# Tuning a nanobody against a Cytophagales shikimate kinase

The starting design is a nanobody (VHH) that sits on a mostly helical face of shikimate kinase from Cytophagales. Structures and outcomes here all come from computation, with nothing measured at the bench.

Target: MEFSRLIYLIGLPGSGKSSVGKVLSSKLDCDFIDLDEWIEKNEKTSIKEIFAVKGENYFRDLETHALEILSDKFVTGTVISTGGGTPCYNDNIRLLKSTGLLVYLKTDIDVLVKRIESNLTEKDNRPLFNAVDIESKYKALLRDRSSYYENAHLIVDTGRLTEIEIADLILSEIRQ

Starting nanobody, numbered sequentially rather than by an antibody scheme: EVQLVESGGGLVQAGGSLRLSCVASGITSNFNGAAWYRQPPGNERDWVATILKENPFYADSVKGRFTVSRDNAKNTLYLQMNSLEPEDTATYYCWDRDERIWGQGTLVTVSS

Co-folded model of the target and the binder:
Amino acid sequence: MEFSRLIYLIGLPGSGKSSVGKVLSSKLDCDFIDLDEWIEKNEKTSIKEIFAVKGENYFRDLETHALEILSDKFVTGTVISTGGGTPCYNDNIRLLKSTGLLVYLKTDIDVLVKRIESNLTEKDNRPLFNAVDIESKYKALLRDRSSYYENAHLIVDTGRLTEIEIADLILSEIRQ
Amino acid sequence: EVQLVESGGGLVQAGGSLRLSCVASGITSNFNGAAWYRQPPGNERDWVATILKENPFYADSVKGRFTVSRDNAKNTLYLQMNSLEPEDTATYYCWDRDERIWGQGTLVTVSS
Repeated sequence: MEFSRLIYLIGLPGSGKSSVGKVLSSKLDCDFIDLDEWIEKNEKTSIKEIFAVKGENYFRDLETHALEILSDKFVTGTVISTGGGTPCYNDNIRLLKSTGLLVYLKTDIDVLVKRIESNLTEKDNRPLFNAVDIESKYKALLRDRSSYYENAHLIVDTGRLTEIEIADLILSEIRQ
Repeated sequence: EVQLVESGGGLVQAGGSLRLSCVASGITSNFNGAAWYRQPPGNERDWVATILKENPFYADSVKGRFTVSRDNAKNTLYLQMNSLEPEDTATYYCWDRDERIWGQGTLVTVSS
């Protein structure tokens, strides 16, 4: 069965948007796009460089522009993983909800902190920040962003679920 | 109720210039997010240019030749088209993001 609409994955950094998105698109037999990677390919430069040269306000406008192009272009289904801030600017929530299914991957902060700690490189064995600093940053992000995330059509508590189990949950809600 | 009306299209020789206008009635956003699209005869609609707040974005095929702008006092979106090529022949439409509406289009024909 061909899937014929857009699915957007939103959530805090590290919530598994791209990994779940890849599994989900495979199960739907449709394309997968990481929005940040698409922007970098289209601009032929990194997001880090865009921030450094043009600033964050420019990046947020570029991000909205990218969403508008992608949502207009696709007549076949695509799963799009977004950046953590994507739904929070330029009333992007309205665009996302009107052009596709908006799915919030809700991951507890303690899980996100553990993911960041386990992903540190060997040359940074003494992290520049501790678990309390990471947790504090995530709490601030969630405080600022939760109202946008909670506006999603579907909220998935990722809990202890694997990426496959999360994708299956999303599929079961779509098919209802 | 919001309506968008494009104007300024017509016949022009290759290398020439045209300025398209899109006048909005009932819009209060002053085209804070808006775009131009075009539909060549017998083809699908293509994106041309976008303006979001103060930031313009352009399709590769028009970079350096076209400029999108707006005049908030007149509720008007503009597309300045320079160095026109026959491949620019199309019906040009404006789009307003906040109201999610299209205009009716204005035809541009570029002759060799």

CDR2 lies along the target helix bearing Y58, D61, L62, T64 and H65. Binder L52, N55 and F57 pack there, T50 hydrogen-bonds to H65, and K53 forms a salt bridge with D61. Framework W47 covers target H65 and I69. From CDR3, R97 pairs with target E68, while D98 and R100 reach target R94 and S98.

Each mutant is built on the incumbent, the best design so far, and compared with it.

## T50N/R97S

T50N/R97S shows a large loss in predicted affinity. No reliable pose emerges, so only the old contacts can guide us. T50 bonds to target H65, and serine is probably too short to inherit R97's links to E68 and the N90 backbone. Either change could be responsible.

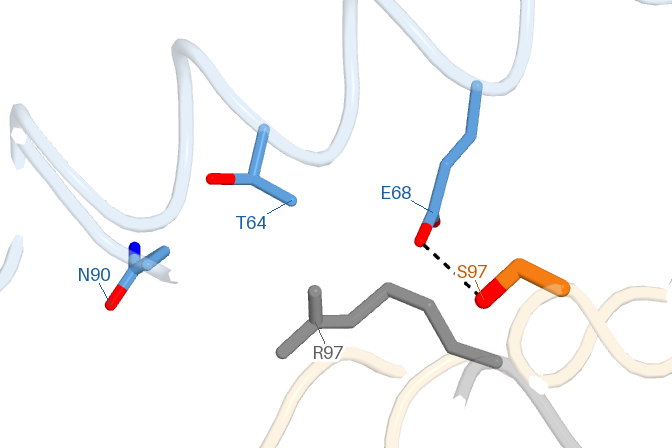
R97S near target T64, E68 and N90, with the old side chain gray, the new one orange and target residues blue. Dashes in these pictures mark polar contacts in a single prediction; a bond that most other predictions lack is treated as absent in the text.

## T50S/L52Y/R97T

Modelling places T50S/L52Y/R97T far below the incumbent, with no dependable pose. Serine keeps the hydroxyl at 50, but tyrosine may crowd target D61, T64 and H65, where L52 packs. Threonine at 97 also gives up the charge facing E68.

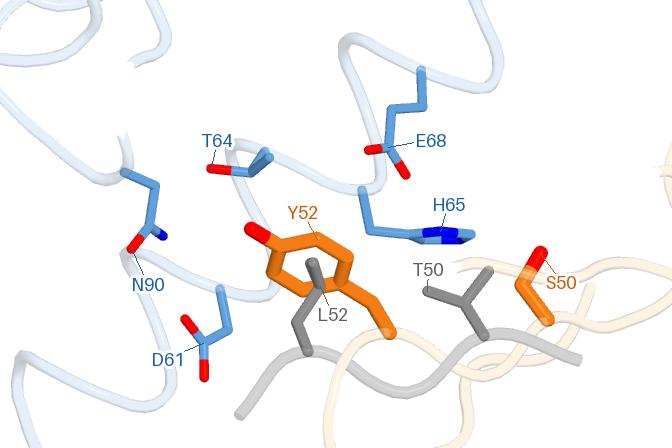
L52Y and T50S beside target D61, T64, H65 and E68.

## T50L/K53E

All told, T50L/K53E is predicted to bind much more weakly, and its placement is uncertain. Leucine cannot hydrogen-bond to target H65, and glutamate turns the partner of target D61 into a like charge, which plausibly repels it.

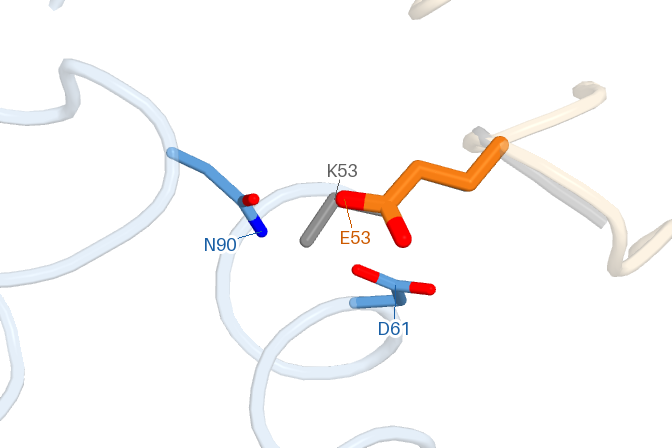
K53E laid onto the earlier design's pose, near target D61 and N90.

## K53R/N55S/P56L

K53R/N55S/P56L strengthens predicted binding and becomes the incumbent. Arginine keeps lysine's salt bridge to target D61 and hydrogen bond to N90, and its broad guanidinium end may explain the added packing on N90. S55 preserves asparagine's contacts with Y58 and D61. L56 grazes Y58, where proline had no steady contact.

Elsewhere, binder D60 pairs with target K44 and binder W95 packs on E68, while L52 slips off H65. The three changes share the credit.

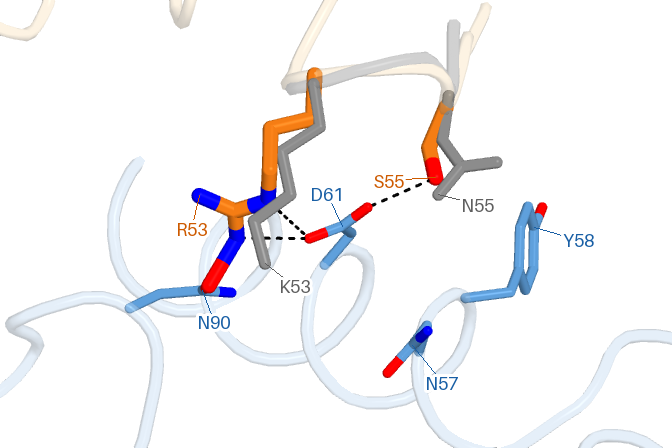
N55S and K53R among target N57, Y58, D61 and N90.

## R97Q/D98S/E99A

For R97Q/D98S/E99A, predicted binding heads sharply downward, and no convincing pose remains. These CDR3 changes remove three charges together. R97 has the most to lose, since it contacts target T64, E68 and N90. D98 only brushes target R94, and E99 has no steady partner.

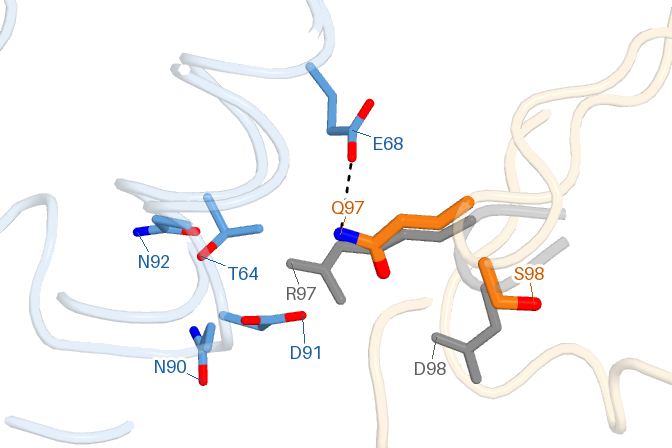
R97Q and D98S near target T64, E68, N90 and D91.

## R97Q/D98S

R97Q/D98S gives a large drop in computed affinity, again without a trustworthy pose. E99A is therefore not needed for the previous failure. Losing the salt bridge to target E68 could matter, as could reshaping the loop at 98, and this pair cannot separate the two.

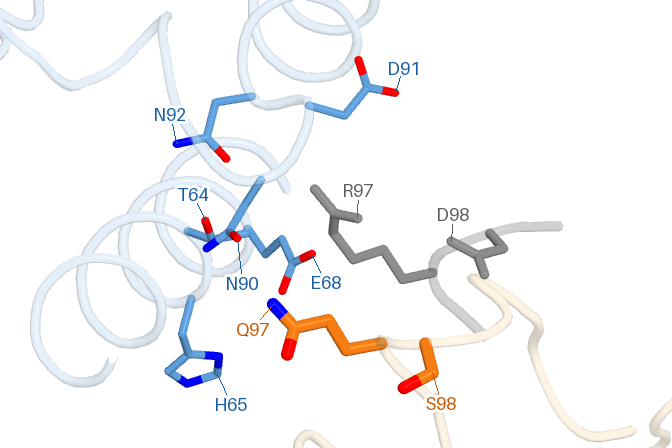
R97Q and D98S near target T64, H65, E68 and N90.

## T50I/R53K

The prediction puts T50I/R53K well beneath the incumbent and leaves its pose unresolved. Lysine already paired with target D61 in the starting design, so I suspect isoleucine more. It resembles threonine in shape but has no hydroxyl to offer H65.

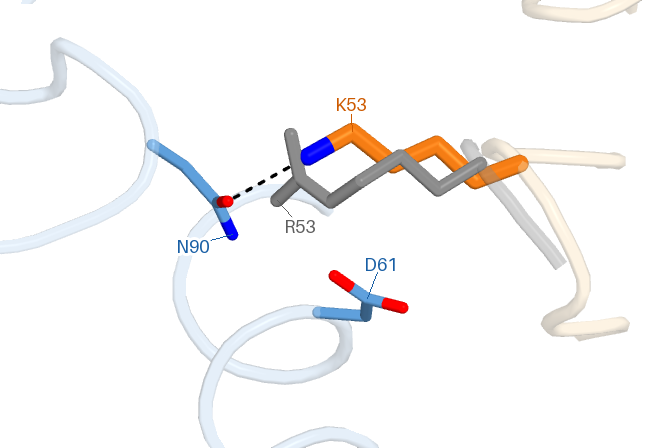
R53K beside target D61 and N90.

## L52Q/R53T/F57Y

Overall, L52Q/R53T/F57Y is expected to bind far more weakly, and it does not dock convincingly. Glutamine makes the packing against target D61 and T64 more polar, and threonine cannot form a salt bridge with D61. Tyrosine adds a hydroxyl that may fit poorly where F57 meets Y58, D61, L62 and H65.

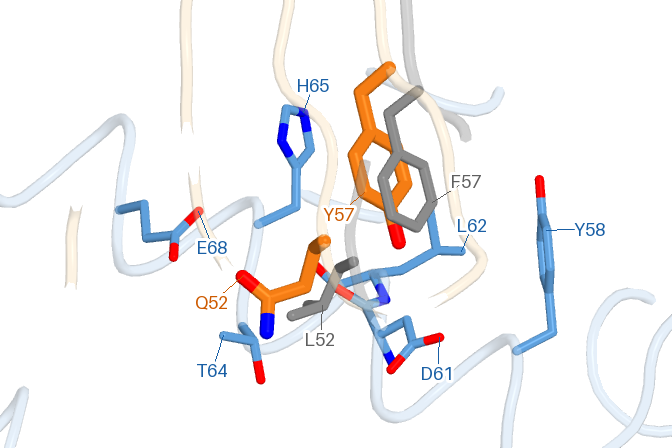
F57Y and L52Q along target Y58, D61, L62, T64 and H65.

## L52V/E99A

L52V/E99A improves modelled binding and takes over as incumbent. Valine keeps leucine's packing on target D61 and T64 and adds H65. Binder R53 gains packing on D61 and a hydrogen bond to the target's N57 backbone, although the binder's D60 and W95 lose their recent contacts.

A shorter side chain may let CDR2 settle closer to the helix. Position 99 has no steady contact before or after, but an indirect contribution remains possible.

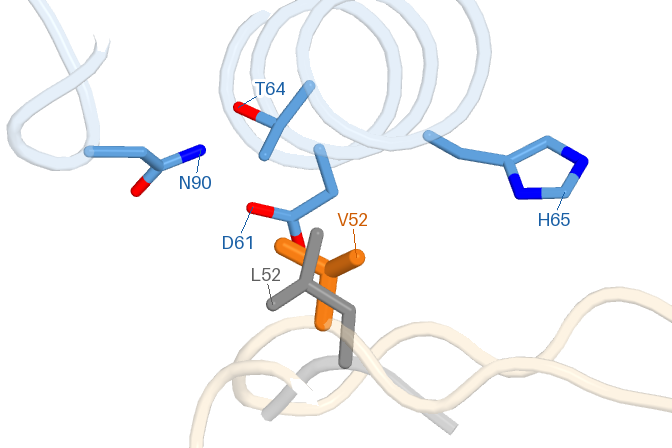
L52V against target D61, T64 and H65.

## T50Y/F57L

With T50Y/F57L, the predicted direction is steeply down, and the pose is unreliable. Tyrosine may be too bulky where T50 both bonds to and packs on target H65. Leucine lacks the flat ring that F57 spreads between Y58 and H65.

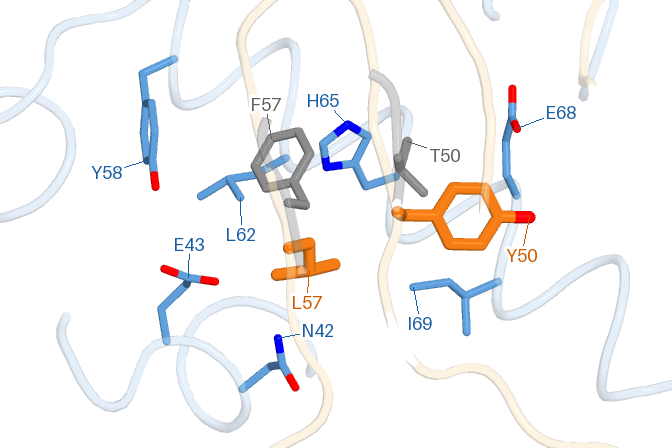
F57L and T50Y near target Y58, L62, H65 and I69.

## S55A/F57W/R97I

S55A/F57W/R97I brings a large loss in predicted affinity, with no credible pose. Alanine removes the hydroxyl that bonds to target D61, tryptophan may overfill the F57 site, and isoleucine offers E68 no polar partner. Blame cannot be divided among them.

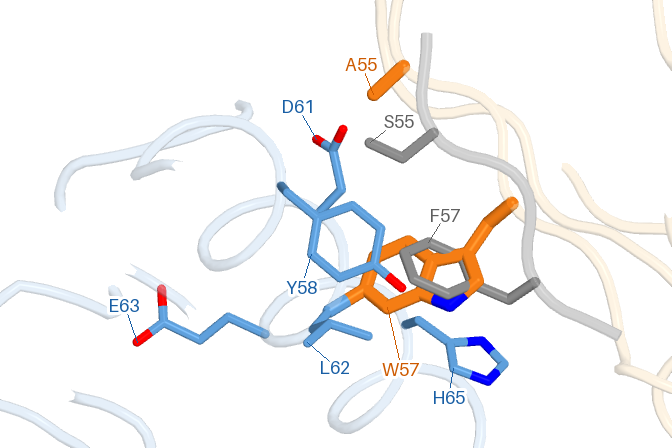
F57W and S55A beside target Y58, D61, L62 and H65.

## T50K/R53T/R100F

Modelling ranks T50K/R53T/R100F below the incumbent. K50 retains threonine's contacts with target H65 and adds a salt bridge to E68, so a longer polar residue can fit here. F100 trades arginine's faint contacts with target L95, S98 and T99 for packing on R94.

T53, however, keeps only a hydrogen bond to D61, losing the salt bridge and the links to N57 and N90. That seems the likeliest cost. Among other shifts, V52 leaves H65, and target D72 swaps a salt bridge with binder R45 for a hydrogen bond with Y37.

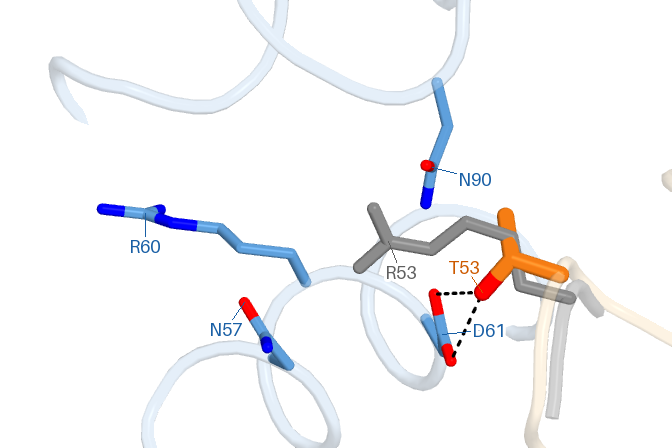
R53T near target N57, R60, D61 and N90.

## V52D/R97Q

On balance, V52D/R97Q is computed to bind much more weakly, and no clear pose is found. Aspartate puts a negative charge where valine packs on target D61, which probably repels it. Glutamine also gives up the salt bridge to E68.

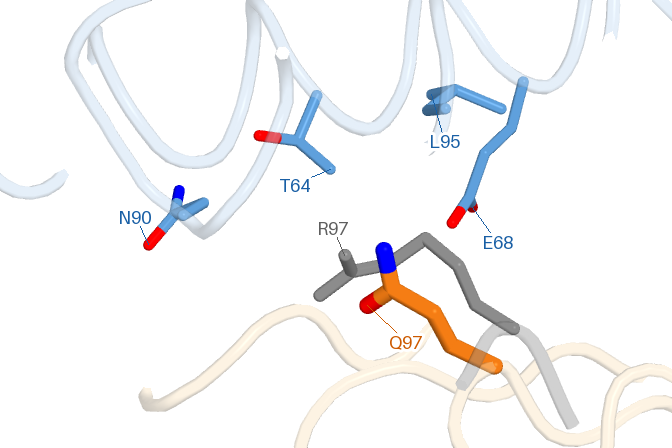
R97Q laid onto the earlier design's pose, near target T64, E68 and N90.

## S55W/R97N

S55W/R97N greatly weakens predicted binding and leaves the placement in doubt. Tryptophan may be too large for serine's spot against target Y58 and D61. Asparagine is neutral and may be too short to reach E68 as R97 does.

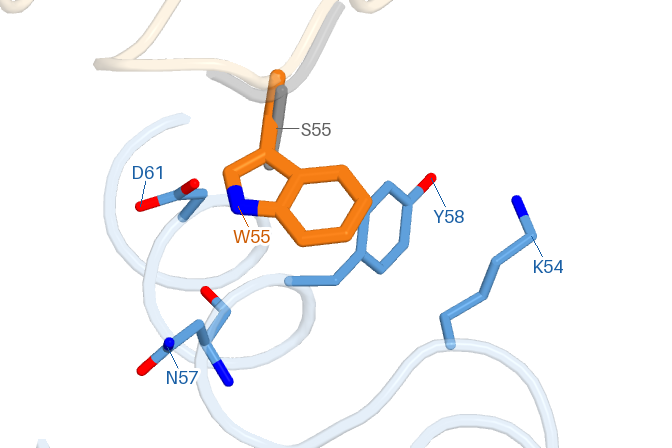
S55W laid onto the earlier design's pose, near target N57, Y58 and D61.

## V52L/S55N

For V52L/S55N, expected binding moves sharply downward. Both changes restore starting residues. L52 loses valine's contact with target H65, and N55 still bonds to D61 but no longer packs on it. R53 loses its N57 bond and D61 packing, while binder R100 comes close to the like-charged target R94.

Since A99 is still present, this suggests that small side chains at 52, 55 or both help CDR2 seat itself.

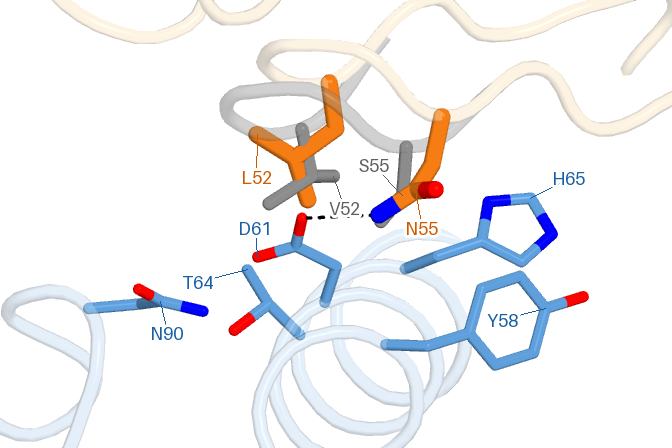
V52L and S55N against target Y58, D61, T64 and H65.

## N32Y/R97Q

N32Y/R97Q yields a gain in predicted affinity and becomes the incumbent. Q97 still packs on target E68 but gives up arginine's salt bridge and its contacts with T64 and N90. Binder R100 now pairs with E68, and D98 forms a salt bridge with target R94, while V52 loses H65.

This rearrangement may explain why R97Q works here, whereas its earlier appearances came with D98S or V52D. Position 32, in CDR1, has no steady target contact with either residue, so contacts do not explain any part Y32 plays.

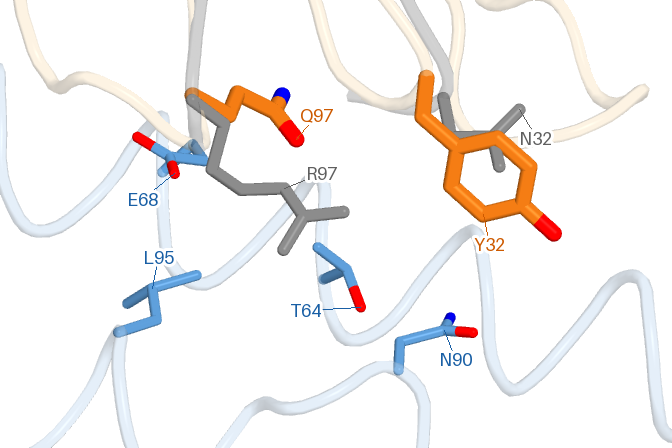
R97Q and N32Y, with target T64, E68, N90 and L95.

## The resulting design

The best design overall carries N32Y/L52V/K53R/N55S/P56L/R97Q/E99A. It has a confidently modelled interface and is predicted to bind far better than the start.

Final sequence: EVQLVESGGGLVQAGGSLRLSCVASGITSNFYGAAWYRQPPGNERDWVATIVRESLFYADSVKGRFTVSRDNAKNTLYLQMNSLEPEDTATYYCWDQDARIWGQGTLVTVSS

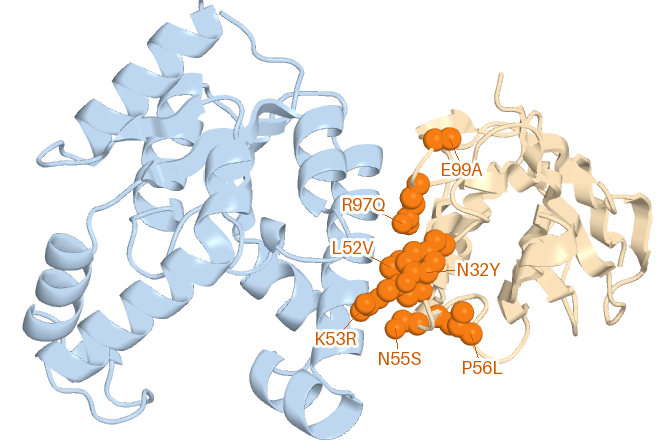
The final complex, with the target pale blue, the binder pale orange and side chains that differ from the start as orange spheres.

## What this target wants

The predictions favor a compact CDR2 against the helix bearing target D61 and H65. That means threonine at binder position 50 to bond with H65, a small hydrophobe at 52, arginine at 53 to link N57, D61 and N90, serine at 55 and phenylalanine at 57. Framework W47 covers target H65 and I69, and Y37 and R45 meet D72, though none of these three was varied.

In CDR3, they favor a positive partner for target E68, from either 97 or 100, and aspartate at 98 facing target R94. Binder W95 adds a hydrogen bond to E68.

They argue against acidic side chains near target D61, bulk at 52 or 55, a short residue at 53, and replacing T50 or F57. Every mutant combines several changes, so each of these preferences is an inference.